# Editing a minibinder against a PIN family toxin

The starting design was a helical minibinder of 71 residues, modelled against the PIN family toxin component of a toxin-antitoxin system from Alphaproteobacteria. All structures here were computed, and every statement about binding rests on a prediction of the interface, not on a measurement.

Target sequence: MIVVVDTSVIISAALKRDSPPDLALEAALSPHNQMIISREVRDEYREVLFRPKFDRFAPVARRAQLLDTLVDAAILISVTIDIHECADPKDDKYLALAHAGRADVIVSSDDHLLRLHPWRGIAILNPKNFIARAAITPG

Starting binder sequence: NIVTEIATEIIIYLLENKDEKDLQKRHRYVMKLWEKIKETADEEELDKAQDELADAAQKIGDYELIALLIT

Co-folded model of the target and the binder:
């Protein structure tokens, strides 16, 4: 599956090993799947991962290593389309990325995104439901 | 004040629902109230409420909620 991952899932994975978000991210990075990013999504990952409020929950070094892993493993998609369908305009970048990259799934914990499921033939699943789908579709 | 009242309601809800298995349901309720705080609070009130709610989420082991509150 071609997979887009919401920033909040990335953050949750950084905060707690072996949590559903961490396991979902591990599945998205497995050889049977391919994570995609855009410049806008990558820039958001970096900006949010290094917010000082996270310092007391997870070491900076752990968050930095996670970002390096994601940028190395994901395929960068050039997104030239504008999508304006979310109640929160910040979430439009995930829809635009998923459409431009022909993603099968967006993984998110954000109810505003989850309520759009299915969106233009793209599934929008929480981490637990993505893990369950990834287990049914082994490589 | 209203920010303090809403933040207290969220904290009580989290404690009463710490064993909820449907995390999406819990997050939906909390984030709806959090949006009301964001619409009403000044910068100092928002910063304080965010810390208090993140601490409560950590106490019940809800790291996804910490991410949602701070992201």
């Amino acid at each position: 599956m071609i997979v887009v991952v919401d920033t909040s899932v990335i953050i949750s994975a950084a905060l707690k090993r072996d949590s559903p978000p961490d396991l979902a991210l591990e599945a998205a990075l497995s050889p049977h799947n391919q994570m995609i990013i855009s410049r806008e999504v990558r820039d958001e990952y970096r900006e949010v991962l290094f917010r000082p409020k996270f310092d007391r929950f997870a070491p900076v070094a752990r968050r930095a290593q996670l970002l390096d892993t994601l940028v190395d493993a994901a395929i960068l998609i050039s997104v030239t389309i504008d999508i304006h369908e979310c109640a929160d305009p910040k979430d439009d970048k995930y829809l635009a990325l998923a459409h431009a990259g022909r993603a099968d799934v967006i993984v998110s914990s954000d109810d505003h995104l989850l309520r759009l499921h299915p969106w233009r033939g793209i599934a929008i699943l929480n981490p637990k439901n993505f893990i369950a789908r990834a287990a049914i579709t082994p490589g | 004040n209203i920010v303090t009242e809403i933040a207290t309601e969220i904290i009580i809800y989290l404690l009463e629902n710490k064993d909820e298995k449907d995390l999406q349901k819990r997050h939906r309720y909390v984030m709806k109230l959090w949006e009301k705080i964001k619409e009403t609070a000044d910068e100092e009130e928002l910063d304080k409420a965010q810390d208090e709610l993140a601490d409560a989420a950590q106490k019940i082991g809800d790291y996804e909620l910490i991410a949602l509150l701070i992201t």

The binder's helix 4 lay across a largely uncharged surface that included the target's S8, I11, S12, L15, F54 and F57. Helix 3 presented the acidic D47, D51 and D55 to the target's basic K53 and R56, while helix 2 reached the target's D111, H112 and L114. Each candidate was made by editing the baseline, meaning the best binder up to that point, and was compared with it.

## 1. Q58→S

The edit Q58→S, in helix 3, was predicted to be tolerated. Glutamine had rested against the target's F57, which the shorter serine hardly reached, so that contact probably contributed little. With no gain, the baseline kept Q58.

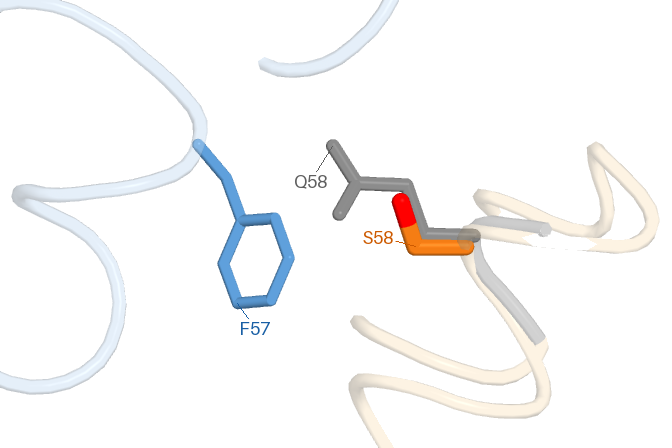
Q58→S beside the target's F57, with the old side chain in gray, the new one in orange and the target in blue. In every panel, a dashed line is a polar contact in that particular model; only those that persist from model to model count as bonds in the text.

## 2. A67→W

In helix 4, A67→W was expected to reduce affinity sharply. Alanine had fitted against the target's S8, I11 and S12, whereas the tryptophan candidate could not be placed reliably. Its contacts were therefore unknown, though a lack of room for the large indole ring is a plausible cause. The edit was dropped.

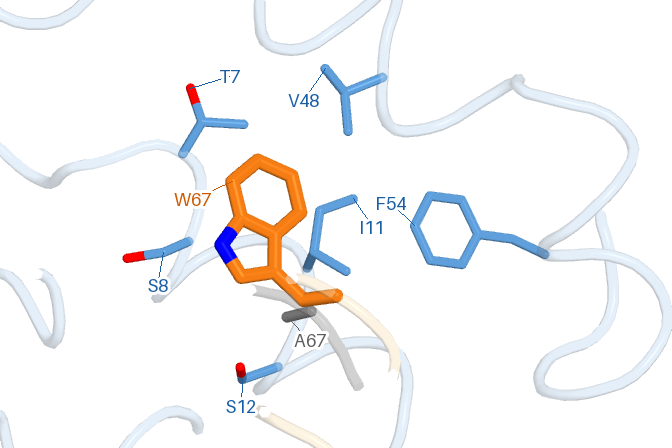
A67→W with the target's T7, S8, I11, S12, V48 and F54.

## 3. Q50→M

Predicted binding was essentially unchanged by Q50→M in helix 3. Both side chains lay against the target's K53, suggesting that this contact did not need glutamine's amide. A backbone hydrogen bond between the binder's D47 and K53 disappeared without evident cost. The baseline stayed as it was.

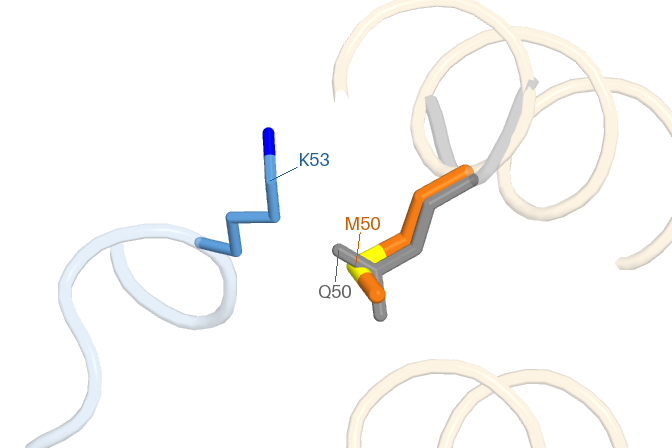
Q50→M next to the target's K53.

## 4. Y63→D

The helix 4 edit Y63→D was predicted to weaken binding. Aspartate still met the target's L15 and K16, and the binder's I70 gained contact with the target's F57, so the contacts alone did not explain the loss. A small, charged group may cover leucine less well than an aromatic ring does. Y63 was retained.

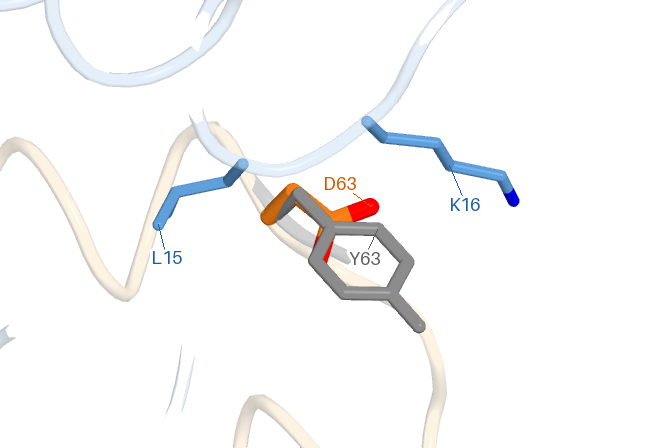
Y63→D with the target's L15 and K16.

## 5. D51→Y

D51→Y, in helix 3, was predicted to be damaging and was not kept. Aspartate had formed salt bridges with the target's K53 and R56, while the neutral tyrosine only leaned on R56. Other losses included the salt bridge from the binder's R28 to the target's D111. The basic patch appeared to prefer a negative charge at position 51.

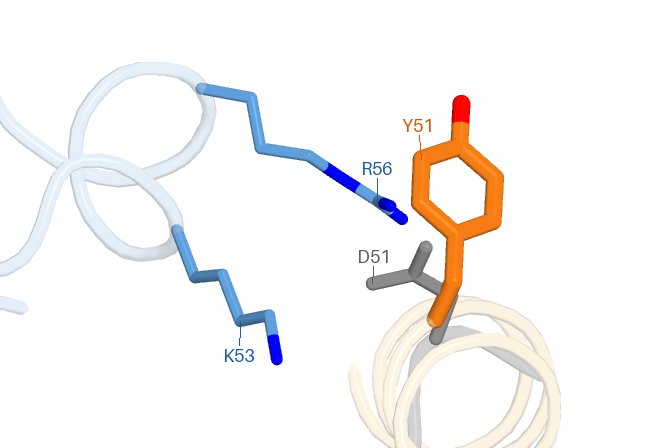
D51→Y beside the target's K53 and R56.

## 6. L23→D

In helix 2, L23→D was expected to enhance affinity. Leucine had made no lasting contact with the target, but aspartate formed a salt bridge with the target's K128. The gain probably came from giving this lysine an oppositely charged partner. This candidate became the baseline.

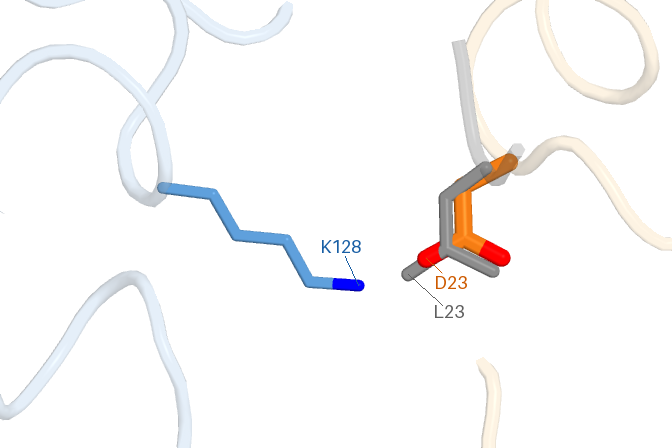
L23→D next to the target's K128.

## 7. I12→T, L68→M and I70→L

Together, I12→T in helix 1 and L68→M and I70→L in helix 4 were predicted to strengthen binding. Position 12 had no steady target contact before or after. L68 had rested on the target's D110, whereas methionine only grazed its S8 and S109. L70 preserved isoleucine's backbone hydrogen bond to the target's R51 and its contacts with K53 and F54, and also reached F57.

Elsewhere, the binder's Q24 left the target's L114, and D51 lost its salt bridge to the target's R56. A better hydrophobic fit against the phenylalanines may have outweighed these losses, but no single edit could be credited. All three entered the baseline.

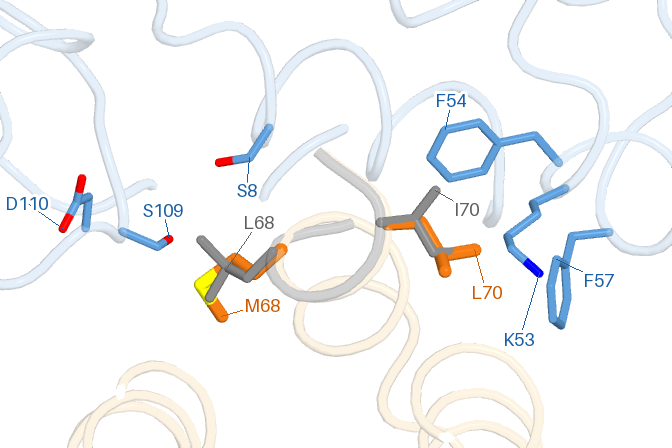
I70→L and L68→M with the target's S8, K53, F54, F57, S109 and D110.

## 8. D23→A, E35→D and D47→T

A candidate combining D23→A and E35→D in helix 2 with D47→T in helix 3 was expected to reduce affinity. Alanine gave up the salt bridge to the target's K128, and threonine lost both the salt bridge and the backbone hydrogen bond to its K53. D35 gained a hydrogen bond to the target's H112, apparently too little to offset the missing charge pairs. None of the edits was kept.

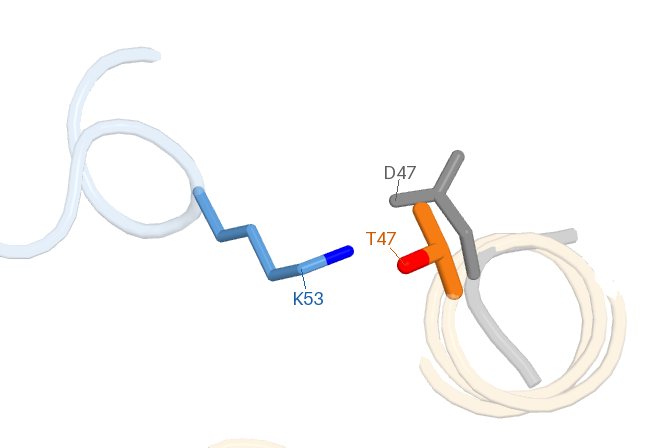
D47→T beside the target's K53.

## 9. D23→Y, Y63→S and A67→Y

D23→Y in helix 2, joined by Y63→S and A67→Y in helix 4, was predicted to be severely damaging. The salt bridge to the target's K128 vanished, and S63 lost contact with the target's K16 while hydrogen bonding to the S12 backbone. Y67 lay against the target's T7, S8 and I11, and backbone hydrogen bonds from the binder's E64 to S12 and L70 to R51 were lost. The new ring may have displaced helix 4, although the edits' effects could not be separated. The baseline was unchanged.

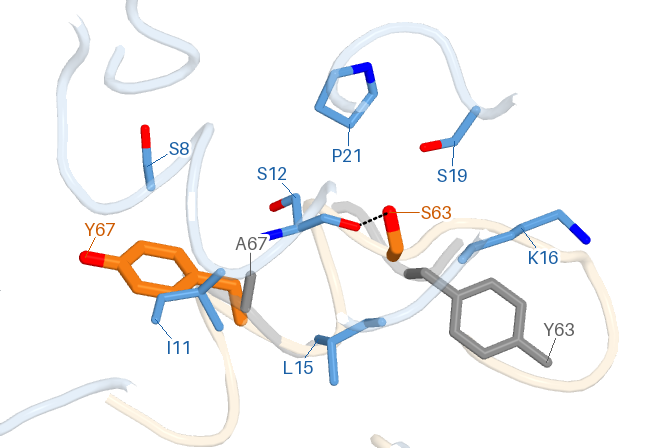
A67→Y and Y63→S with the target's S8, I11, S12, L15, K16, S19 and P21.

## 10. D51→W, M68→L and T71→E

Binding was predicted to weaken with D51→W in helix 3, M68→L in helix 4 and T71→E at the C terminus. Tryptophan spread over the target's K53, R56 and F57, but neither it nor the binder's D47 formed a salt bridge with K53. L68 touched the target's S109 and D110. E71 lost threonine's contact with the target's V48 and brought a negative charge near its acidic D6 and E44. Lost attraction and added repulsion could both have contributed, and the candidate was set aside.

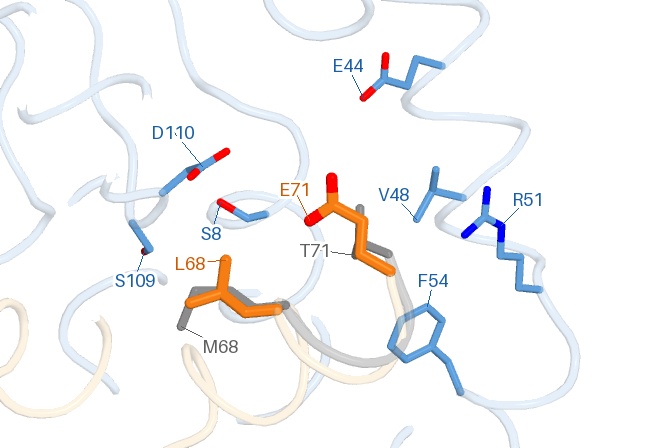
T71→E and M68→L with the target's S8, E44, V48, R51, F54, S109 and D110.

## 11. V30→A

V30→A, in helix 2, was expected to leave affinity about the same. Neither residue made steady contact with the target, which probably explains why trimming the side chain mattered so little. The baseline kept valine.

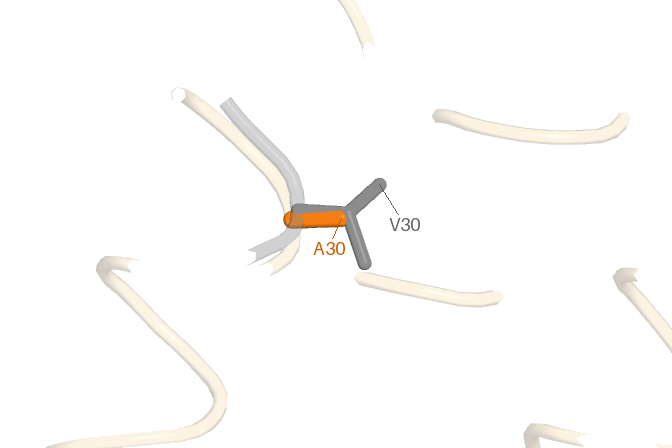
V30→A, with no target residue near enough to be drawn.

## 12. A67→F

The helix 4 edit A67→F was predicted to weaken binding greatly. Alanine had sat against the target's I11 and S12, whereas phenylalanine met T7, S8 and I11. The binder's E64 also lost its backbone hydrogen bond to S12. Taken with the tryptophan and tyrosine candidates, this suggested that helix 4 approached the target too closely here to admit an aromatic ring. A67 stayed.

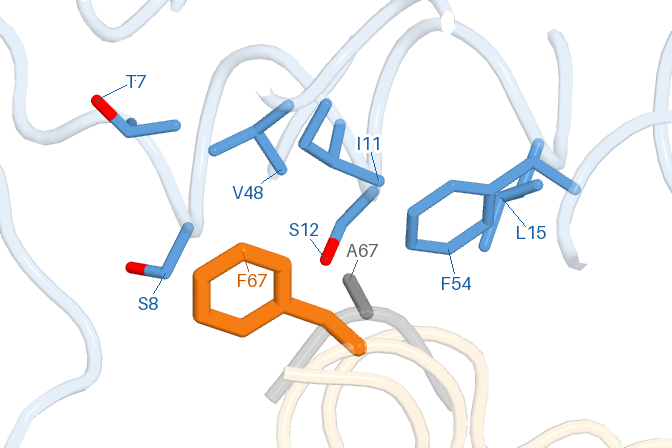
A67→F among the target's T7, S8, I11, S12, L15, V48 and F54.

## 13. M68→S

M68→S, also in helix 4, was expected to reduce affinity and was discarded. Methionine had only brushed the target's S8 and S109, and serine still brushed S8, so the contacts offered little explanation. Serine favors helices less than methionine or leucine does, and it may have loosened this end of the binder.

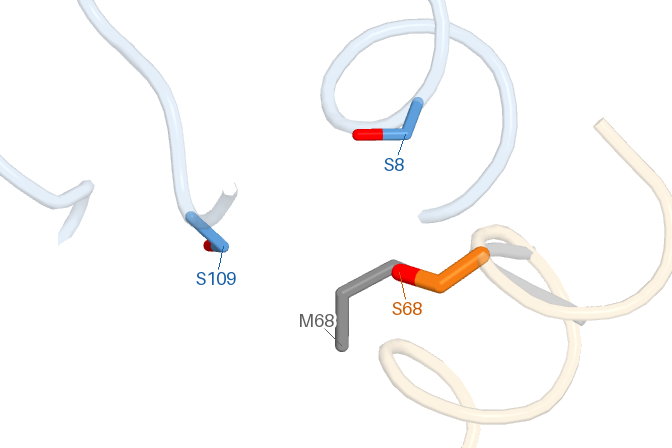
M68→S near the target's S8 and S109.

## 14. E64→M

The edit E64→M, in helix 4, was predicted to be advantageous. Methionine gave up glutamate's hydrogen bond to the target's S109 but kept the backbone hydrogen bond to S12 and the contacts with S12, P21 and S109. It also reached the target's S8 and V9, while the binder's Q24 regained contact with L114. A flexible, nonpolar side chain probably suited the valine and proline here better than a charged one. This candidate became the baseline.

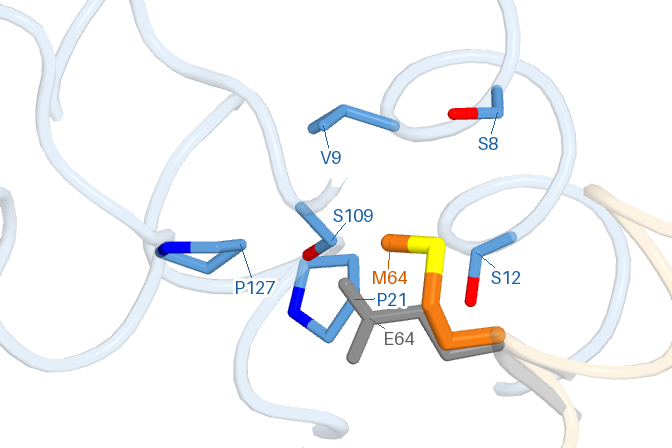
E64→M with the target's S8, V9, S12, P21, S109 and P127.

## 15. R26→T

In helix 2, R26→T was predicted to be tolerated. Neither arginine nor threonine engaged the target consistently, so the positive charge seemed unimportant to the interface. The edit brought no gain and was not carried forward.

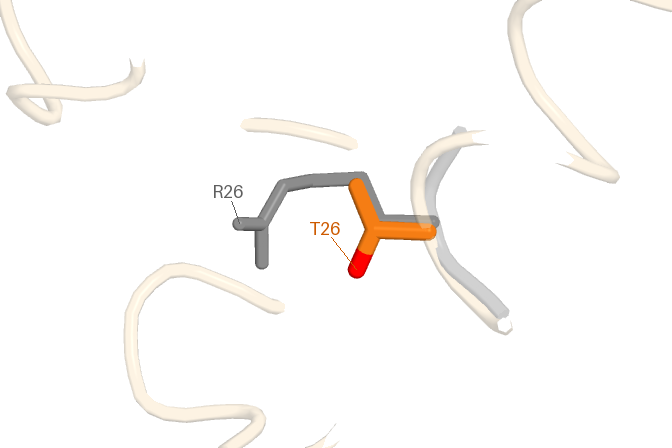
R26→T, with no target residue close enough to be shown.

## 16. I66→Y

A large drop in affinity was expected from I66→Y in helix 4. Isoleucine had nestled against the target's L15 and F57, and tyrosine kept both while adding F54. The binder's Q50 and T71 also gained contacts, but its A54 lost touch with F57. These changes did not clearly account for so large a loss. The longer ring may have distorted the fit or buried its hydroxyl unfavorably. I66 was retained.

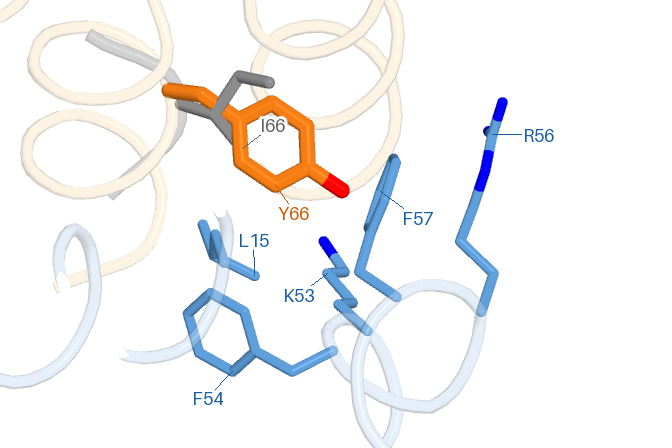
I66→Y with the target's L15, K53, F54, R56 and F57.

## 17. D55→E

D55→E, in helix 3, was predicted to have little effect on binding. Aspartate had formed a salt bridge with the target's R56, which the longer glutamate scarcely touched. That particular bridge seemed dispensable, at least while the negative charge remained. The baseline kept D55.

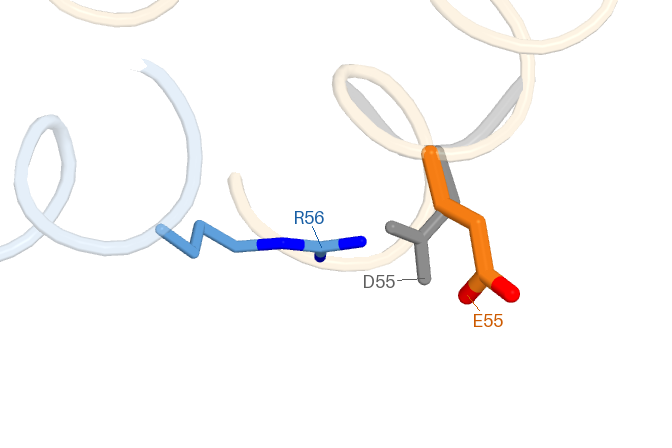
D55→E beside the target's R56.

## The final design

The best design was candidate 14, which carried I12→T, L23→D, E64→M, L68→M and I70→L. It was predicted to bind far more strongly than the starting design, and its interface was modelled with confidence.

Final binder sequence: NIVTEIATEIITYLLENKDEKDDQKRHRYVMKLWEKIKETADEEELDKAQDELADAAQKIGDYMLIAMLLT

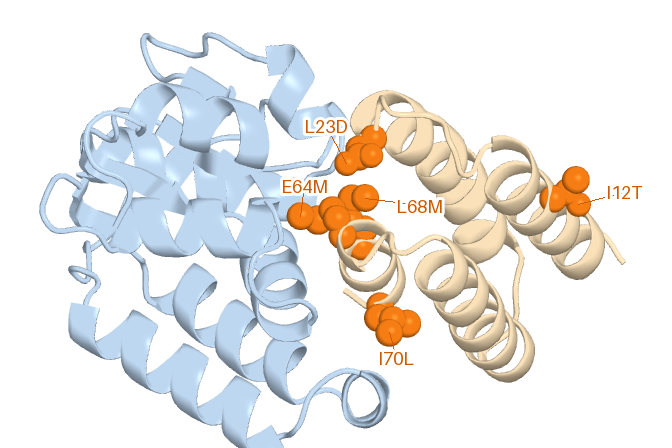
The whole final complex, with the target in pale blue, the binder in pale orange and the side chains that differ from the start as orange spheres.

## What this target wants from a binder

The predictions favored a closely fitting, mostly hydrophobic helix 4. That meant methionine at 64 against the target's V9 and P21, tyrosine at 63 over its L15 and K16, isoleucine at 66 against L15 and F57, and a small alanine at 67. The binder's L70 and T71 completed this surface and made backbone hydrogen bonds to the target's R51.

Around that core, the predictions favored acidic residues facing the target's lysines: D23 for K128, and D51 and probably D47 for K53. Binder positions 26, 30, 50, 55 and 58 each tolerated the one substitution tried.

The clearest things to avoid were aromatic rings at 67 and tyrosine at 66, followed by aspartate at 63, serine at 68 and an aromatic residue in place of D51. An acid at 71 was also suspect, though it was tried only alongside other edits.